The target is a NIPSNAP family protein from Paraburkholderia, possibly a single domain of it. The binding site combines a helical surface with neighbouring strands and a loop, mixing hydrophobic and charged side chains.

Target sequence: MIYELRQYTPNPEKESIMRERFLKTLPLFEKHGLTLVFATNPVEDPRQLWYVLSFESEPARVAAWAAFLADPEWLEIKKQSEVGGPVLQEIKKSILAGDSAVAEALAASK

Starting nanobody, numbered sequentially rather than by an antibody scheme: QVQLQESGGGLVQAGGSLRLSCAASGNIFSNYDFGWYRQAPGKEREFVAAIVDPNSTYYADSVKGRFTISRDNAKNTVYLQMNSLKPEDTAVYYCASFNDQYWGQGTQVTVSS

Predicted structure:
Amino acid sequence: MIYELRQYTPNPEKESIMRERFLKTLPLFEKHGLTLVFATNPVEDPRQLWYVLSFESEPARVAAWAAFLADPEWLEIKKQSEVGGPVLQEIKKSILAGDSAVAEALAASK
Amino acid sequence: QVQLQESGGGLVQAGGSLRLSCAASGNIFSNYDFGWYRQAPGKEREFVAAIVDPNSTYYADSVKGRFTISRDNAKNTVYLQMNSLKPEDTAVYYCASFNDQYWGQGTQVTVSS
């Protein structure tokens, strides 16, 4: 099991478009095996969108993104959202591995 | 955001080779994951190859053993080396960034029999 943290910073005045597009994207994430764990906004900058995806493996992560990126429904959603220009100023990603010792301890309810 | 520009397409005979380039500019290149896709007339875009940080590569079954994706971080460039080309490889080839889901403009590859 691996996780991917994504941190989106929208362009000025694109905050609502970013959030609306993300909500439309969620069924496509499910369709292509991008499992959403949670999505939130950092307190220090609530304009940002932070979310975590989970995947069974790195090959599964690559296959899921590759399929999602080419989905005609996603291509149309992105095109429409960006009629007035790019929505996102910055994307950061971090690939996270589970610590099996920590996971076992949490399952034991320590 | 990243900006992508493909080059290196053209006409080639079956069995020949081409190397496509994708020049990336803008944001951080070395942390980005990239891929090549292709689209033949009347068909949907299909995945060809991906290179993911730090240097893992992935290929569609139809191109395994014939195509090689690579990158040169000093030049902010992603390459697709295409060998043993077949007429069914004829398509517009697109470079894409997985991180921000942007596409290049595409480069035409035509393989004559």

All structures and binding outcomes here are predictions from modelled complexes, not measurements. Each variant is built on the current lead, initially the starting nanobody, and compared with it. Mutations are always in the binder.

## Variant 1: position 99

Problem: How does N99L alter predicted recognition of the target?

Solution: Recognition is essentially unchanged, and the mutation is not kept. In CDR3, N99 packs against target K93 and hydrogen-bonds through its backbone to target R6. Leucine preserves both contacts and adds hydrophobic packing with target I91, without clear benefit here.

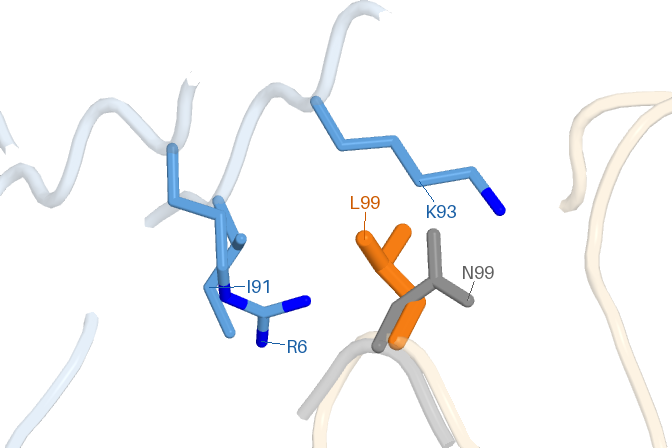
N99L beside target R6, I91 and K93, with the old side chain gray, the new one orange and target residues blue. Dashes in these pictures mark polar contacts in a single prediction; the text counts only contacts that most of the models share.

## Variant 2: position 56

Problem: Does predicted binding drop with S56R?

Solution: Yes, it drops. S56 in CDR2 has no steady target contact, and arginine only grazes target E58, forming no salt bridge despite its opposite charge. Binder W103 gains a hydrogen bond to the backbone of target L69, while binder D100 loses its backbone bond to target K78.

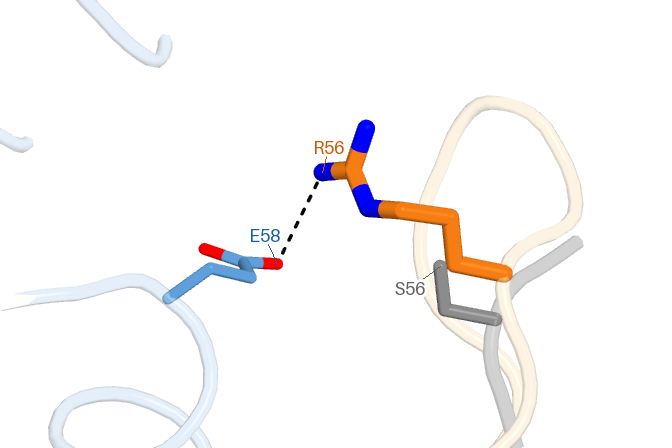
S56R near target E58.

## Variant 3: position 52

Problem: What does V52N do to predicted affinity?

Solution: It lowers it. V52 in CDR2 packs against V62 on a target helix. Asparagine hydrogen-bonds to target E58 instead, and binder Y58 also gains contact with E58. The polar bond may not repay the lost hydrophobic packing.

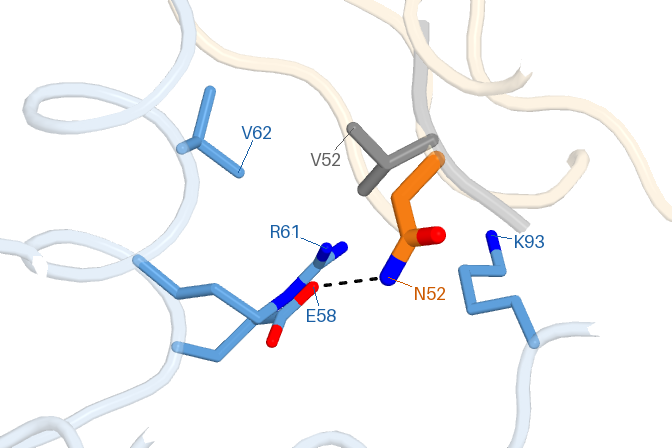
V52N with target E58, R61, V62 and K93.

## Variant 4: position 32

Problem: How does Y32D fare against the current lead?

Solution: It is predicted to fare better and becomes the current lead. Y32 in CDR1 only brushes target I91, and aspartate makes no steady contact. Binder Q101 gains a hydrogen bond to target W74, while binder N31 loses its backbone bond to target K93. The benefit may be indirect, perhaps through loop positioning.

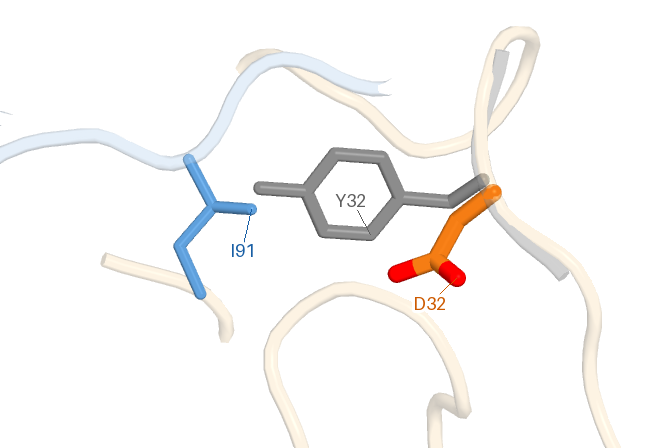
Y32D near target I91.

## Variant 5: position 100

Problem: Does D100G improve predicted recognition?

Solution: No, recognition is about the same, so D100 stays. This CDR3 aspartate lightly touches target K78 and I91, and glycine retains only the I91 contact, suggesting the side chain contributes little. Binder Y37 loses its packing with target L69, and binder Q101 its bond to target W74, at no evident cost.

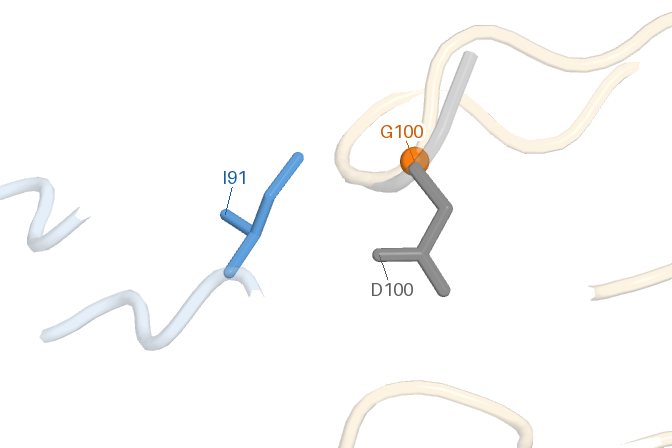
D100G near target I91.

## Variant 6: positions 52 and 56

Problem: Is V52N+S56R predicted to enhance affinity, reduce it or leave it alone?

Solution: It reduces it. Position 52 again trades packing with target V62 for a hydrogen bond to target E58, while R56, like serine, finds no steady partner. Binder D33 now lies near E58 and may be repelled by it. Binder N31 gains bonds to target K93, but the Q101 bond to target W74 disappears.

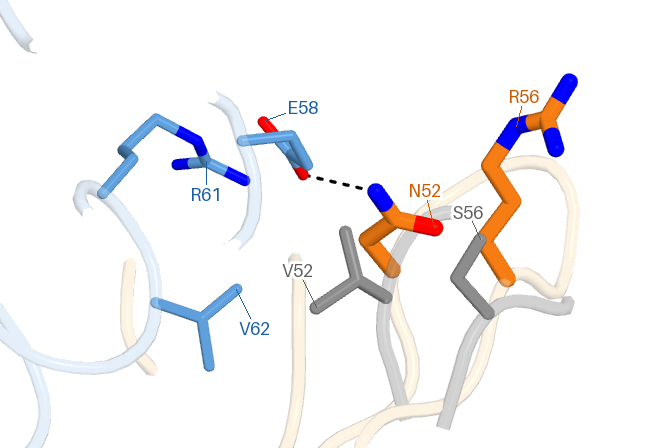
V52N+S56R with target E58, R61 and V62.

## Variant 7: position 52

Problem: How does V52N alone alter predicted recognition now that the lead carries Y32D?

Solution: Recognition worsens. Asparagine both bonds to and packs against target E58, but abandons target V62, and binder D33 again approaches E58's like charge. V52N is therefore enough to cause a setback without S56R.

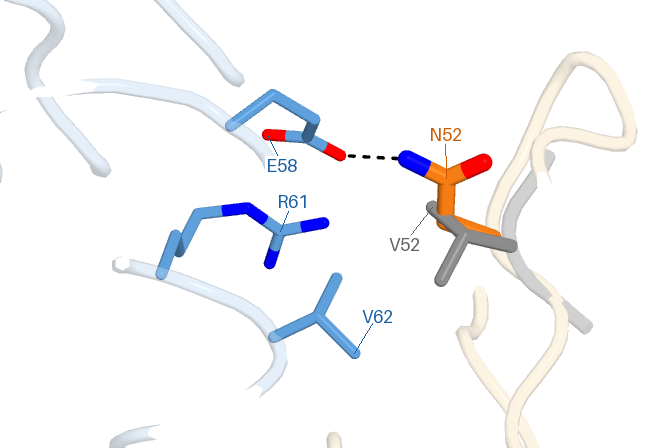
V52N with target E58, R61 and V62.

## Variant 8: positions 34 and 56

Problem: Does modelled binding drop with F34Y+S56R?

Solution: Yes, it drops. Neither position 34 in CDR1 nor position 56 contacts the target steadily, before or after. Binder N31 regains its backbone bond to target K93, while Y37 and Q101 lose their respective links to target L69 and W74. These shifts neither explain the decline clearly nor single out a mutation.

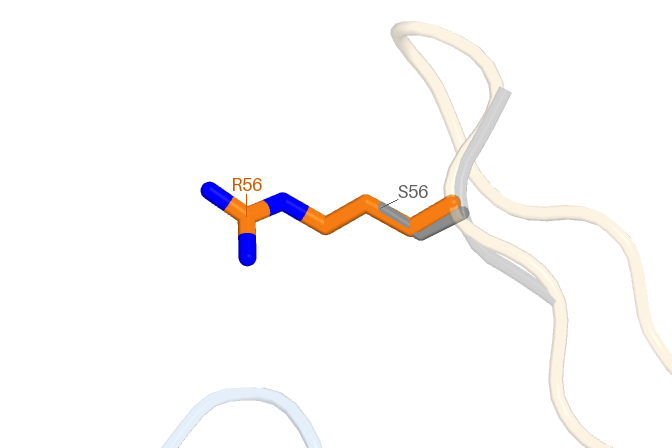
S56R, with no target residue close enough to be drawn.

## Variant 9: position 98

Problem: What does F98L do to predicted affinity?

Solution: It lowers it sharply. F98 in CDR3 lies against W65, A66 and L69 on a target helix. With leucine, the model cannot place the binder reliably, so the new contacts are unknown. A broad aromatic ring probably covers this hydrophobic patch better.

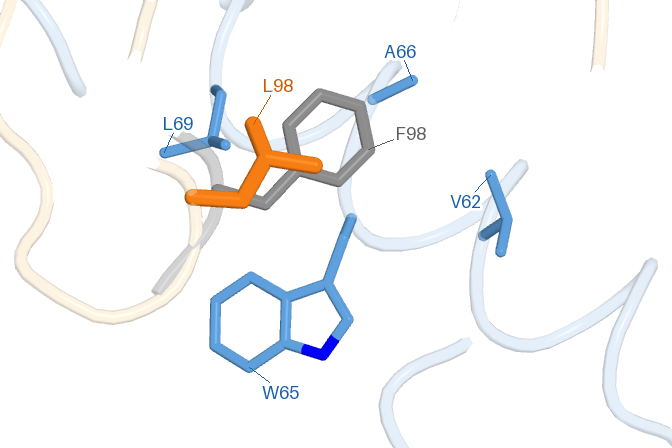
F98L with target V62, W65, A66 and L69.

## Variant 10: position 33

Problem: How does D33N compare with the current lead?

Solution: It is predicted to fare far worse. D33 in CDR1 forms salt bridges with target R61 and K93, whereas asparagine merely skims them. The two side chains are similar in size, so the missing negative charge is the likely cause.

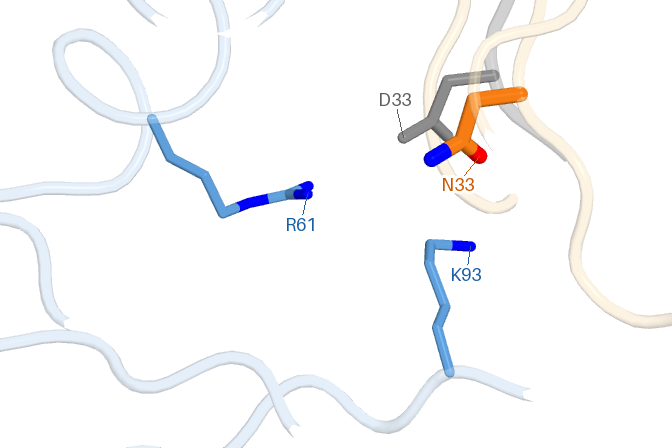
D33N with target R61 and K93.

## Variant 11: positions 58 and 99

Problem: Does Y58W+N99Y improve predicted recognition?

Solution: No, recognition worsens greatly. In CDR2, W58 packs against target P59 and V62 just as tyrosine does. Y99 keeps asparagine's contacts, adds packing with target R6 and W65, and hydrogen-bonds to target R61. Binder Y37 loses contact with target L69. The extra bulk may strain the fit, but neither mutation is tested alone.

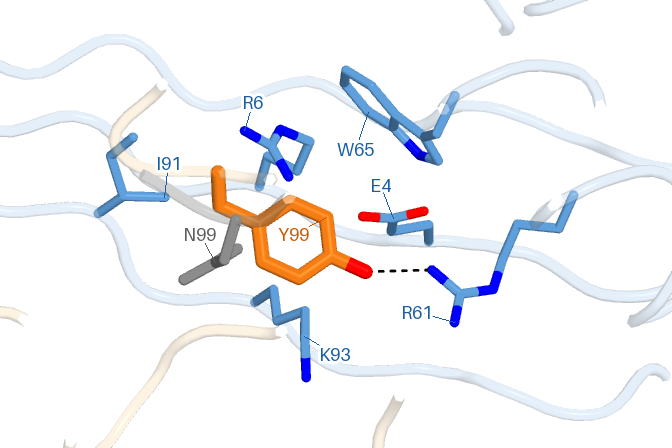
N99Y with target residues including R6, R61, W65 and K93.

## Variant 12: positions 31 and 97

Problem: In the predictions, is N31E+S97V affinity-enhancing, affinity-reducing or neutral?

Solution: It is strongly affinity-reducing. N31 in CDR1 lightly touches target K93, and S97 in CDR3 brushes target L69. Neither replacement makes steady contact, even though glutamate could in principle pair with lysine. Such small contact losses do not explain so large a decline.

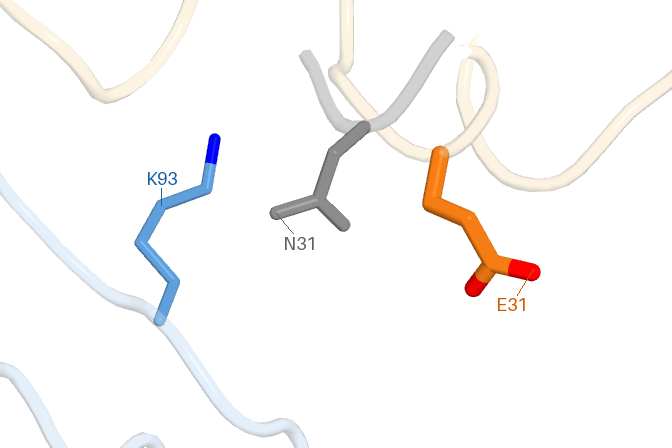
N31E near target K93.

## Variant 13: position 98

Problem: How does F98V alter predicted recognition?

Solution: Recognition worsens. Valine keeps phenylalanine's contacts with target W65 and L69 but misses A66. Binder Y37 loses its bond to the A66 backbone, binder V52 leaves target V62, and binder Q101 switches its bond from target W74 to Y8. The ring again seems important, though it is unclear why valine suffers less than leucine.

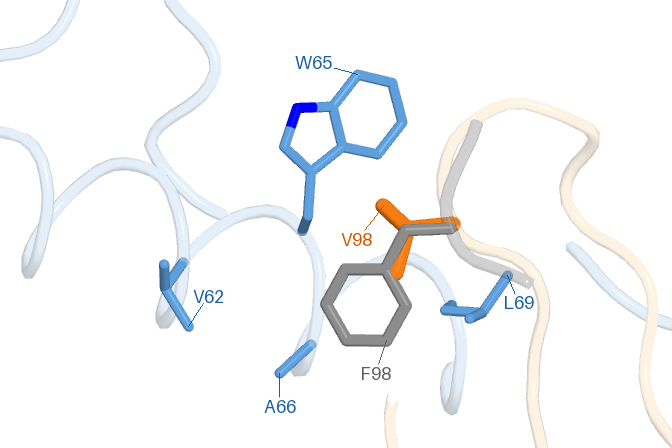
F98V with target V62, W65, A66 and L69.

## Variant 14: positions 56 and 99

Problem: Does predicted binding drop with S56R+N99L?

Solution: No, it climbs sharply, and this variant becomes the current lead. R56 grazes target E58, where serine has no steady contact. L99 gives up the backbone bond to target R6 but packs against target I91 as well as K93. Binder F29 now rests on target E90 and I91, and binder N31 regains its backbone bond to K93.

Broader coverage of this target strand may explain the gain. Neither mutation helps the starting nanobody alone, and neither is tested singly alongside Y32D, so the credit belongs to the combination.

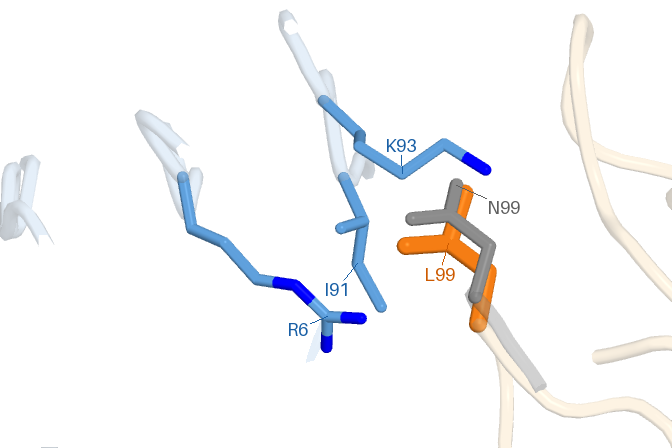
N99L with target R6, I91 and K93.

## Variant 15: position 101

Problem: What does Q101M do to predicted affinity?

Solution: It lowers it sharply. Q101 in CDR3 packs against target F68, L69 and W74 and hydrogen-bonds to W74. Methionine adds packing with target W65 but loses that bond. Binder F29, F98 and Y102 also lose interactions with target I91, A66 and E82, respectively. Since the W74 bond vanishes harmlessly with D100G, the wider disturbance probably matters.

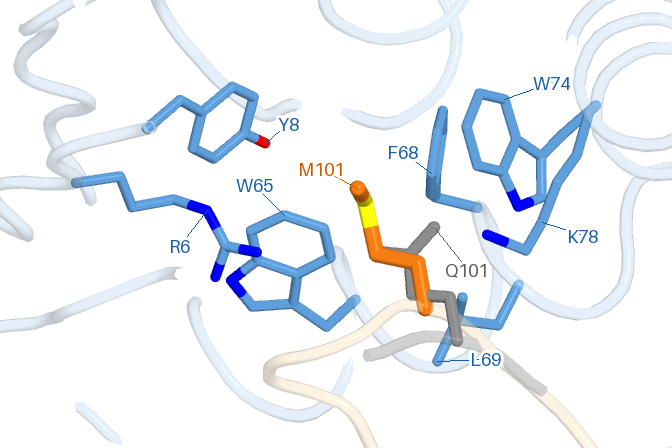
Q101M with target residues including W65, F68, L69 and W74.

## Variant 16: position 52

Problem: How does V52N fare against a lead carrying Y32D+S56R+N99L?

Solution: It is predicted to fare about equally and is not kept. Asparagine again swaps packing with target V62 for a bond to target E58, and binder Q101 loses its bond to target W74. This time binder A96 reaches target L69 and binder L99 regains its backbone bond to target R6, perhaps offsetting the losses.

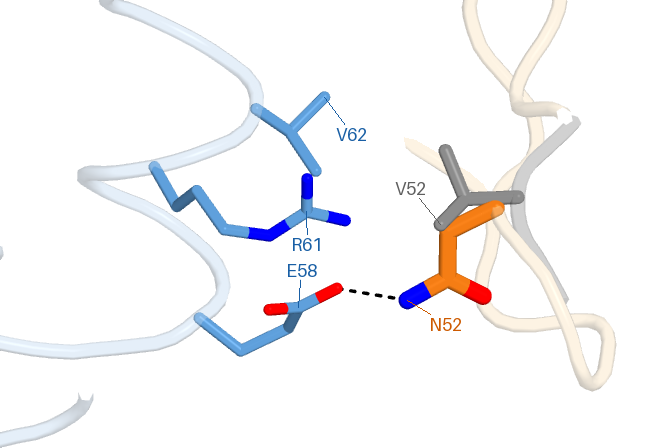
V52N with target E58, R61 and V62.

## Variant 17: positions 100 and 101

Problem: Does D100S+Q101M improve predicted recognition?

Solution: No, recognition worsens, though less than with Q101M alone. S100 only brushes target K78 and I91, and the backbone bond to K78 passes from D100 to M101. Methionine packs against target L69 and W74 but lacks glutamine's F68 contact and W74 bond. Binder Y102 again loses its bond to target E82, suggesting that methionine unsettles the neighbouring contacts.

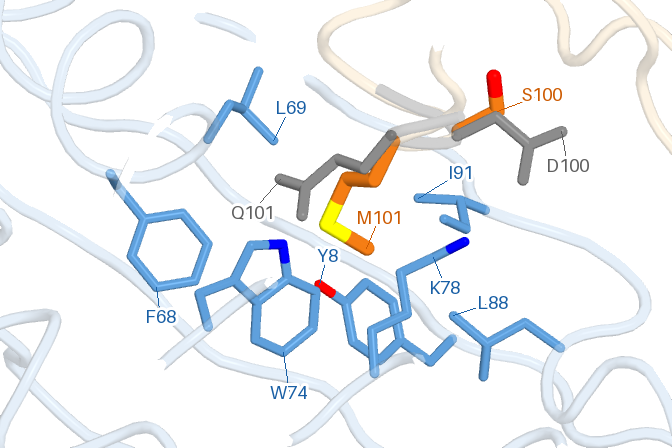
D100S+Q101M with target residues including L69, W74, K78 and I91.

## What the target wants

The best design is variant 14, which carries Y32D+S56R+N99L. It has a confidently modelled interface and is predicted to bind far better than the start.

Final sequence: QVQLQESGGGLVQAGGSLRLSCAASGNIFSNDDFGWYRQAPGKEREFVAAIVDPNRTYYADSVKGRFTISRDNAKNTVYLQMNSLKPEDTAVYYCASFLDQYWGQGTQVTVSS

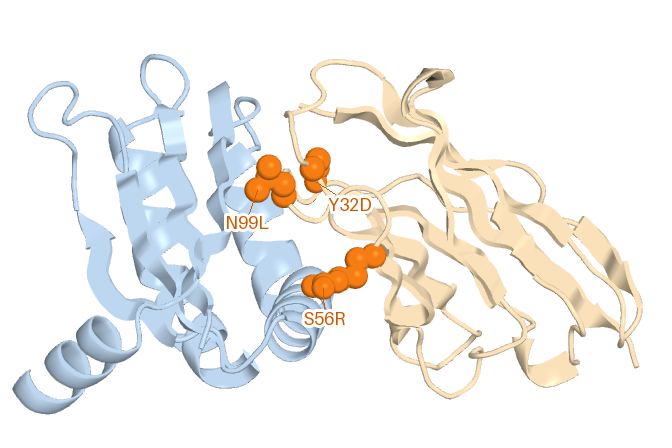
The whole final complex, with the target pale blue, the binder pale orange and side chains differing from the start as orange spheres.

The predictions favor an aromatic F98 against target W65, A66 and L69, and a negative D33 beside target K93. They also favor glutamine at binder position 101, where it combines packing with a hydrogen bond to target W74. Framework residues Y37, F47 and W103 cover more of the helical surface, and binder Y102 bonds to target E82, although none of these four is mutated.

At target V62, the models favor hydrophobic V52, with binder Y58 packing alongside. Binder F29 and L99 cover the strand around target I91, but leucine shows a predicted benefit only together with D32 and R56, which themselves make little or no contact.

The predictions argue against shrinking F98, neutralising D33 or putting methionine at 101, and against the pairs Y58W+N99Y and N31E+S97V. Trading V52's packing for a polar bond at best breaks even. Extra contacts alone do not ensure better predicted binding, and a mutation's value can change with the rest of the binder.